# Designing a nanobody against alpha-ribazole phosphatase

The target is alpha-ribazole phosphatase from Eubacteriales, possibly a single domain of it, and the binder is a 125-residue nanobody. Every structure and binding effect here is computed, not measured.

Target sequence: MKFYLIRHGESEDNLKKITSRVDTKLSANGKAQVKTLRDEYADISDKKVIVSNLLRAQETADLLGVKSYEIDERVREIDLGEFQGHSFDELEILYPEETKKRFEEPYTFKFPGGESFTDLRKRAEEFYEEKSKLDEDIVVISHEGFIKTILSIVIGKKEAYYNFKVENARICEIEVIDGFPIINKLNYGD

Starting nanobody: DVQLVESGGGSVQAGGSLRLSCAASGKVYGLKVAGWFRQAPGKEREGVAAGDAVLGKTYYADSVKGRFTVSLDNAENTVYLQMNSLKPEDTALYYCAAVFYIGPGSDYGDSKLYWGQGTQVTVSS

Folding the sequences together gives this model.
Amino acid sequence: MKFYLIRHGESEDNLKKITSRVDTKLSANGKAQVKTLRDEYADISDKKVIVSNLLRAQETADLLGVKSYEIDERVREIDLGEFQGHSFDELEILYPEETKKRFEEPYTFKFPGGESFTDLRKRAEEFYEEKSKLDEDIVVISHEGFIKTILSIVIGKKEAYYNFKVENARICEIEVIDGFPIINKLNYGD
Amino acid sequence: DVQLVESGGGSVQAGGSLRLSCAASGKVYGLKVAGWFRQAPGKEREGVAAGDAVLGKTYYADSVKGRFTVSLDNAENTVYLQMNSLKPEDTALYYCAAVFYIGPGSDYGDSKLYWGQGTQVTVSS
């Protein structure tokens, strides 16, 4: 079976270079990116589609022409809590001690009112273990942090998270053969 | 180019008060965030107080809560630190830092962090 992991189109918060808010929507460029992807890969809507509960992912599914999809909250982005809607420079001023702790403990640091990367990895592992056993290919419309986490699970090393680039409105393809994962392609789709 | 200029530092006896100010020299397009940091000799720089000009929220280190008050004047692009009940442990070089928008227009995605040169605060026992 294959996973087709799609990061949502560019959001307004991506364009502003701030940490994404839960309700941020696609930018005009993000909508254009998704329409280009649809035109090149029209068969996306013929597969089983799983979508994050966050608006920007659902907007992406709609623009891809997907008529029916399943919401799975496990594929949502890491919840940054109080760090949402800020640049890194702003966070250094507003949350200097939390920023220091984040650099010291990057996986276990819990964002105030949010999640840790350990929390994200746990729900990503549960999703991967469940879905990798299906006899059908699936499309997952999700987020940069979730997709990088899935890629790091396939590699078997959590630090591999930092070695991947995951671009808006691009496809990362993983094939699972008898429980063995192979990364076929990264960031394709234009 | 934009520079942040601190003023209001000096020497005071324990229990005294000082008011620091920090103003931008040069053209800026709006204050997003500003705050105060301090560094005592031989120690790492630490955050003291900060304000979010957009949300109107303020933040304080535990060591200064109830004694220090940060305020922002968005119209003058100025940040203040009122320091009351000063202790010898408050002796440090105090820096302001601020993030401003770097241009006009609806595309406020671009901003820049600026640091001041610092102003000395000395609290004698």

Numbering runs sequentially along each chain and follows no antibody scheme.

The starting design sits on a helical stretch of the target. Binder V33 (CDR1), F37 (framework), A50 (CDR2), A97 and L113 (CDR3) surround target I93, while binder Y59 lies against target L94 and Y95. Binder K32 forms a salt bridge with target E90, and binder E44 forms another with target K100.

Each design adds swaps to the parent, meaning the best design so far, and is compared with it.

## The helix face and CDR3

Is there a predicted binding penalty from K32->G/A97->D, which replaces the partner of target E90 and an alanine resting on target I93? Yes, a large one. The variant has no convincing pose, and the parent stays. Burying a carboxylate against isoleucine is probably costly, though the lost lysine may also matter.

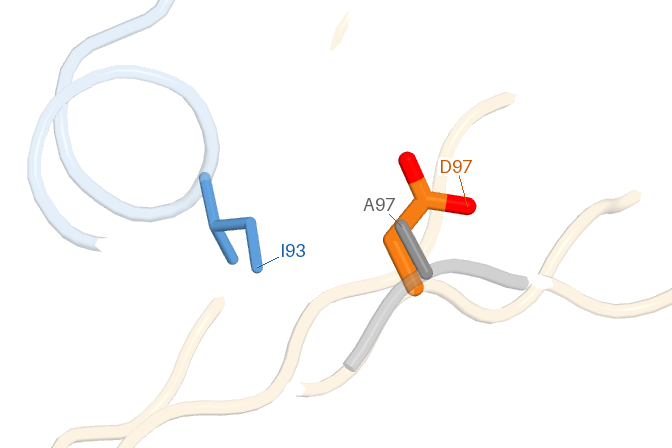
A97->D beside target I93, with the old side chain gray, the new one orange and the target blue, as in all close-ups. Throughout, dashed lines are the polar contacts of just the one model drawn; the text follows the consensus of the predictions, so the two can differ.

What is the predicted effect on binding of D107->V/Y108->R, at CDR3 positions with no lasting target contact? Improvement. This design becomes the parent. Binder V107 only grazes target K16, and binder R108 lies near the similarly charged target K17, so the contacts do not explain the gain.

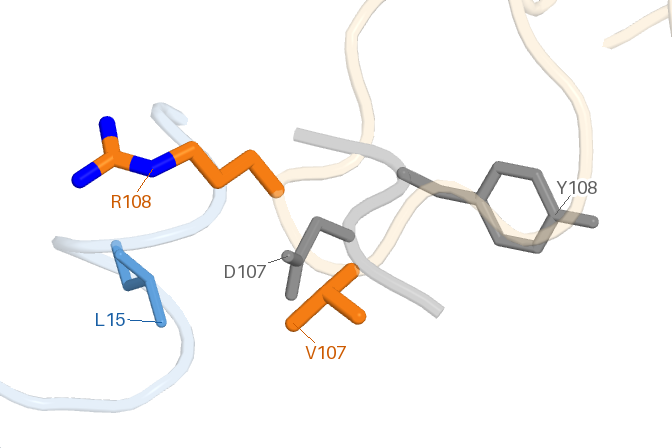
D107->V/Y108->R near target L15, with the old binder laid onto the new pose.

Binder K32 pairs with target E90, while S111 in CDR3 has no steady partner. Would a colleague be right to expect weaker binding from K32->L/S111->N? No, predicted binding is stronger, and both swaps carry forward. Binder L32 just brushes target E90, and N111 brushes target D89. Elsewhere, binder V107 now rests against target K16 and K17, and R108 against target I18. Closer CDR3 packing may outweigh the lost salt bridge, but neither swap can be credited alone.

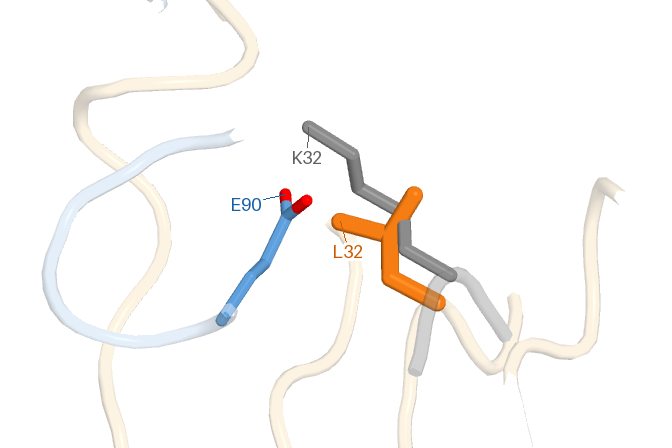
K32->L beside target E90.

## CDR1 and the surface facing I93 and L94

Does Y29->F/G30->S, at CDR1 positions with no steady hold on the target, cost any predicted binding? No, and there is no bonus either, so the parent stays. Binder R108 picks up packing against target E90, but the new residues remain out of contact, which probably explains their indifference.

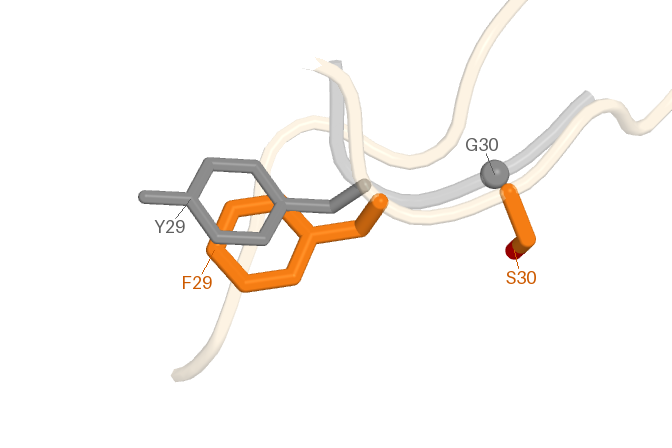
Y29->F/G30->S, with no target residue close enough to draw.

Binder V33 nestles against target E90, I93 and L94, and V99 in CDR3 against target D89 and E90. What verdict describes the modelled binding after V33->Y/V99->R? Decline, and a steep one. No reliable pose emerges, and the swaps are dropped. Arginine might seem suited to these acids, but both replacements are much larger than valine and may crowd a snug surface.

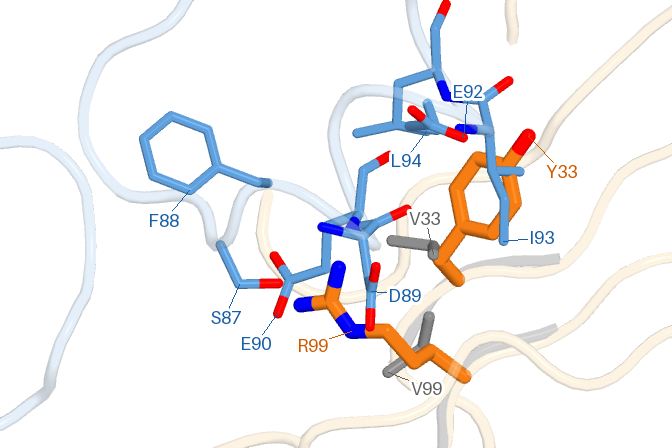
V33->Y/V99->R laid onto the parent's pose, near target D89, E90, I93 and L94.

Is it true that L32->V/G35->D, changing CDR1 residues that lightly touch target E90 and I93 respectively, weakens predicted binding? Yes, greatly. The model cannot place this variant with confidence, and the parent stays. A charge beside the hydrophobic target I93 is a plausible cause, although the valine's part is unknown.

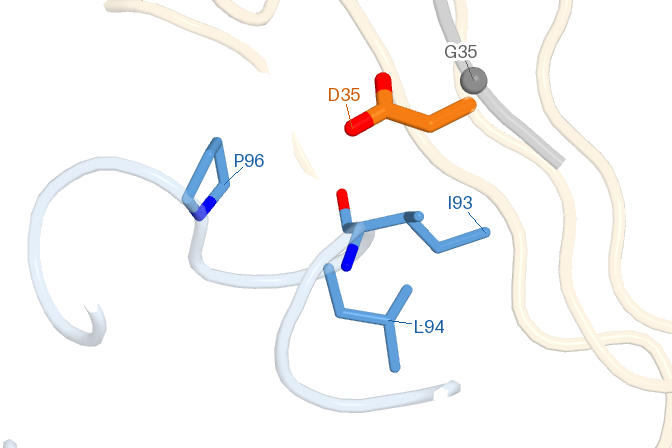
G35->D beside target I93, L94 and P96.

Binder G51 in CDR2 skims target L94, and V99 leans on target D89 and E90. Any predicted penalty from G51->M/V99->N? Yes, a heavy one, with no dependable pose, so neither swap is kept. Position 99 may need a compact nonpolar side chain, which would fit the arginine result too, but added bulk at 51 could contribute.

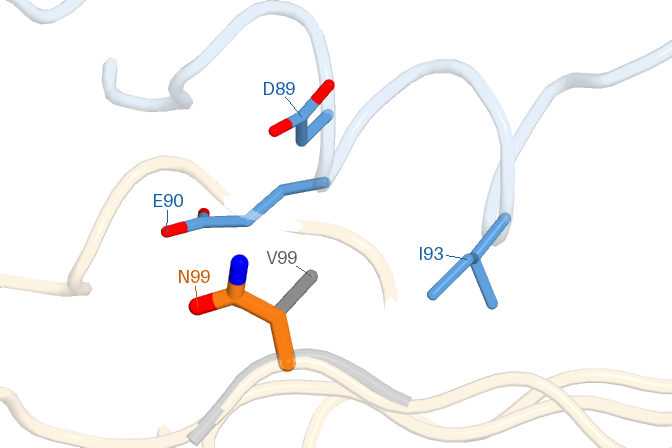
V99->N laid onto the parent's pose, beside target D89, E90 and I93.

## CDR3 beside target K16, K17 and I18

In the parent, V107 lies against target K16 and K17, while R108 touches target I18 and forms a salt bridge with target E90. How would one word sum up the predicted binding effect of V107->D/R108->Y? Decline, by a wide margin, so the parent stays. Neither restored residue holds a steady contact, and binder D110 loses its packing against target K17. Valine and arginine together seem to seat this loop.

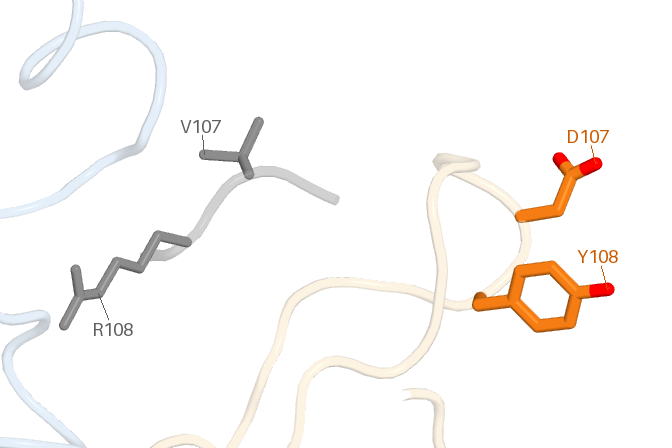
V107->D/R108->Y, with the old binder laid onto the new pose and no target residue close enough to draw.

Next to R108, with its links to target I18 and E90, binder G109 makes a backbone-to-backbone hydrogen bond with target K16. Should we believe a colleague who expects R108->K/G109->Q to bind more poorly? Yes, the predicted loss is large, and the swaps are discarded. Both positions lose steady contact, and binder V107 and D110 lose their packing too. Keeping the positive charge is not enough here. The loop may need arginine's broad hydrogen-bonding group, glycine's backbone freedom, or both.

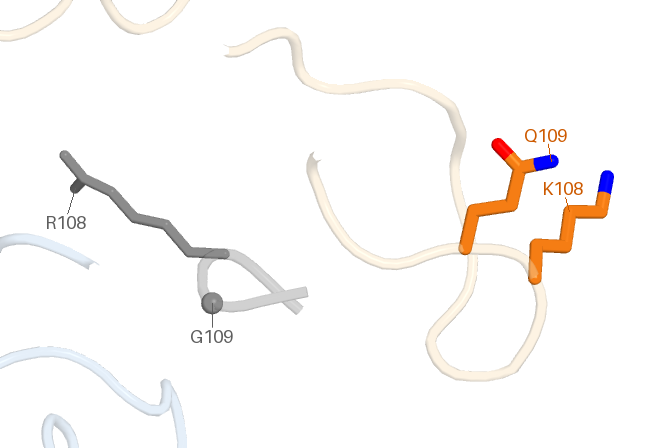
R108->K/G109->Q, with the old binder laid onto the new pose and no target residue close enough to draw.

## Around I93 and its neighbours

Binder L32 grazes target E90, A97 meets target I93, and L113 covers target D89 and I93. Is any penalty predicted for L32->I/A97->M/L113->M? Yes, a severe one. No trustworthy pose is found, and the parent stays. All the swaps remain nonpolar, so shape is the likely problem. A shortage of room at 97 would fit both methionine and the earlier aspartate, though neither is tested alone.

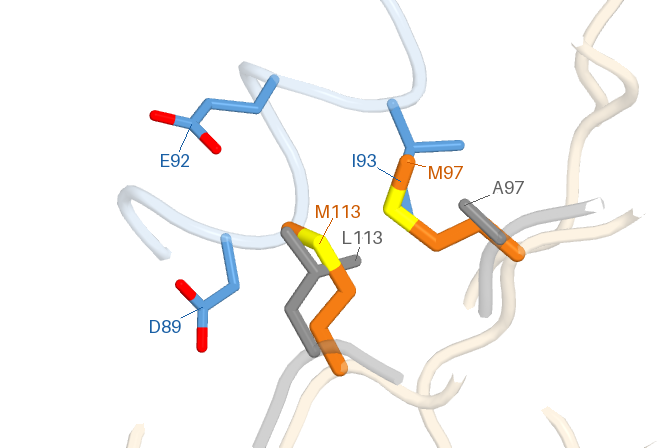
A97->M/L113->M beside target D89, E92 and I93.

Binder A34 in CDR1 only just reaches target I93, while V107 and R108 engage target K16, K17, I18 and E90. What does A34->K/V107->W/R108->F do to computed binding? Decline, a sharp one. The pose is uncertain, and nothing carries forward. The aromatic rings may crowd the target, phenylalanine cannot form a salt bridge, and lysine brings charge near a hydrophobic patch. Any of these could be responsible.

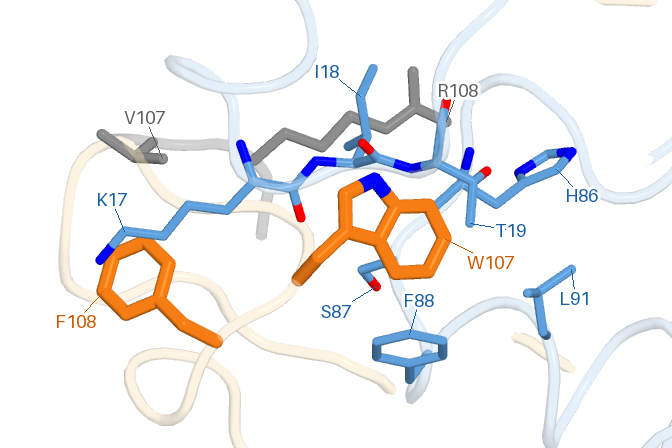
V107->W/R108->F laid onto the parent's pose, near target K17, I18, H86 and F88.

Binder V28 in CDR1 and G103 in CDR3 lack steady target contacts, and A34 grazes target I93. Is V28->I/A34->M/G103->S predicted to bind more poorly, as a colleague might suspect? No, it is predicted to bind more strongly and becomes the parent. Binder M34 still only grazes target I93, and the other two stay out of contact. The contacts offer no explanation, though better support within the nanobody is possible.

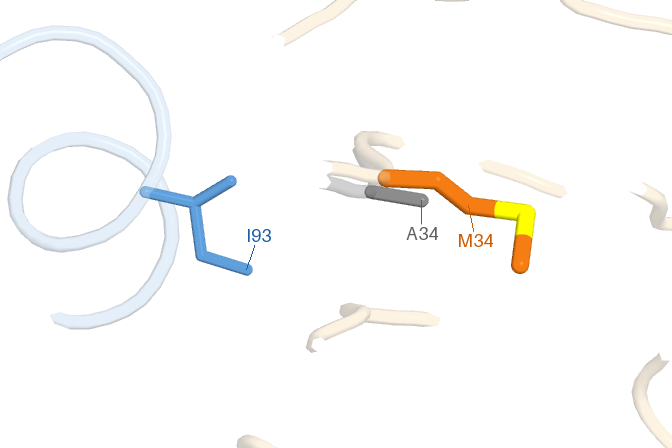
A34->M beside target I93.

## The rim near K17 and L94

Binder V107 rests on target K16 and K17, and D110 in CDR3 both packs against target K17 and forms a salt bridge with it. Does V107->D/D110->Y carry a predicted penalty? Yes, so the parent stays. Binder D107 keeps only target K16, and Y110 touches target K17 without the salt bridge. Binder R108 also loses a hydrogen bond that the parent makes to the backbone of target G85. An acid at 107 apparently cannot stand in for the one at 110.

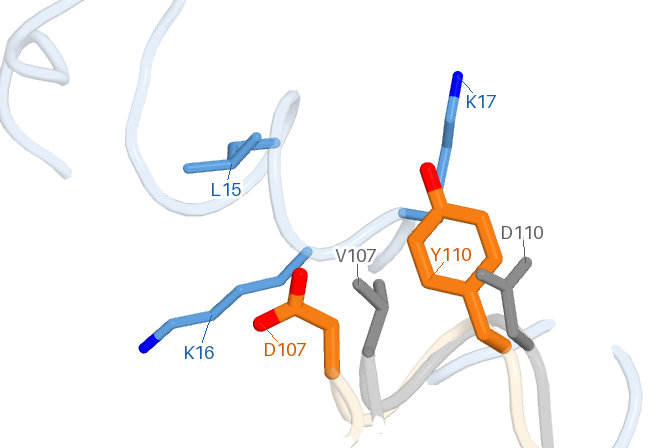
V107->D/D110->Y beside target L15, K16 and K17.

Which word fits the predicted binding effect of G51->W/D110->Y, replacing the glycine that skims target L94 and the aspartate paired with target K17? Decline. Neither swap is kept. Binder W51 adds bulk yet still only skims target L94, while Y110 again offers packing without charge. The lost salt bridge, shared with the previous design, is the likely cost.

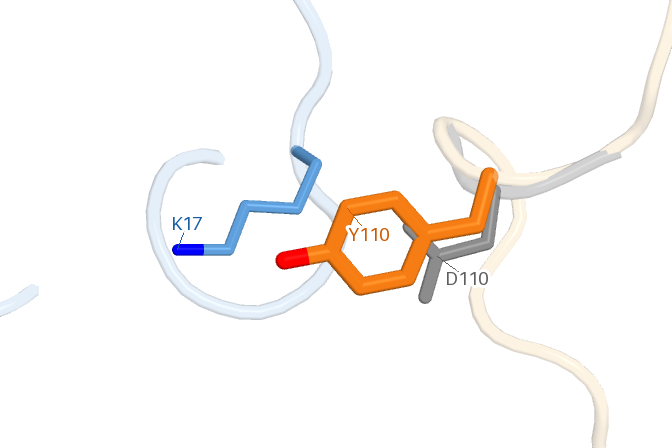
D110->Y beside target K17.

Binder V107 touches target K16 and K17, R108 reaches target I18, G85 and E90, and L113 lies on target D89 and I93. Is a colleague right to expect poorer binding from V107->D/R108->Y/L113->I? Yes, predicted binding is far weaker, and the parent stays.

Binder D107 merely brushes target K16. Y108 moves onto target L15 and K16, hydrogen bonding to the L15 backbone, and I113 trades target I93 for E92. Binder K112 gains a backbone hydrogen bond with target D89, but G109 loses its bond to target K16, and D52 and D110 lose their packing on target L94 and K17. The new contacts apparently cannot repay these losses.

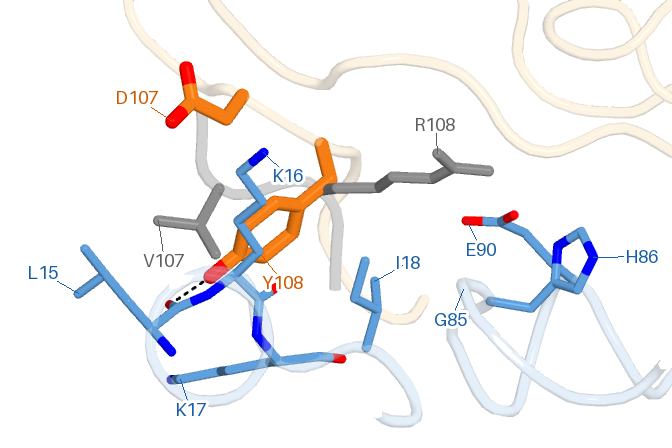
V107->D/R108->Y among target L15, K16, K17, I18, G85, H86 and E90.

## What this target wants

The best design carries V28->I/K32->L/A34->M/G103->S/D107->V/Y108->R/S111->N. It is predicted to bind far better than the start, with a confidently modelled interface.

Final nanobody: DVQLVESGGGSVQAGGSLRLSCAASGKIYGLLVMGWFRQAPGKEREGVAAGDAVLGKTYYADSVKGRFTVSLDNAENTVYLQMNSLKPEDTALYYCAAVFYISPGSVRGDNKLYWGQGTQVTVSS

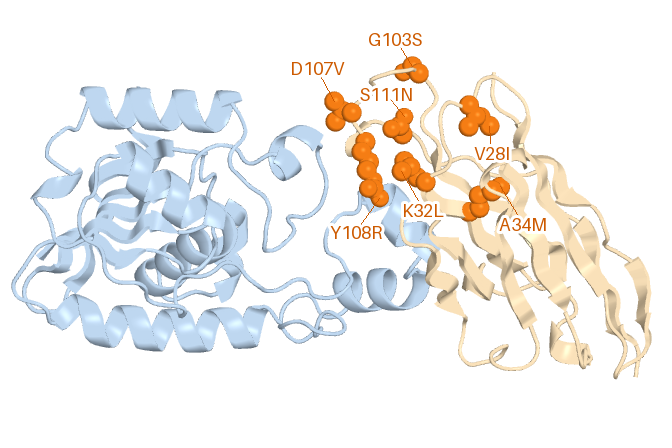
The final complex, with the target pale blue, the binder pale orange and side chains that differ from the start as orange spheres.

The predictions favor a close-fitting nonpolar surface over target I93 and L94: small side chains at binder 33, 50 and 97, bordered by F37, Y59 and L113, with a compact V99 against target D89 and E90. Binder E44 supplies an acid for target K100, while position 32 can give up its charge for leucine.

They also favor a CDR3 seated on target K16 to I18. That means a modest hydrophobe at binder 107, arginine at 108 reaching target G85 and E90, glycine at 109 for the backbone bond to target K16, and an acid at 110 for target K17.

The predictions argue against new charges beside target I93, extra bulk at binder 33, 97 or 99, and aromatics at binder 107, 108 or 110. Because the swaps always come in groups, these preferences for single positions remain inferences.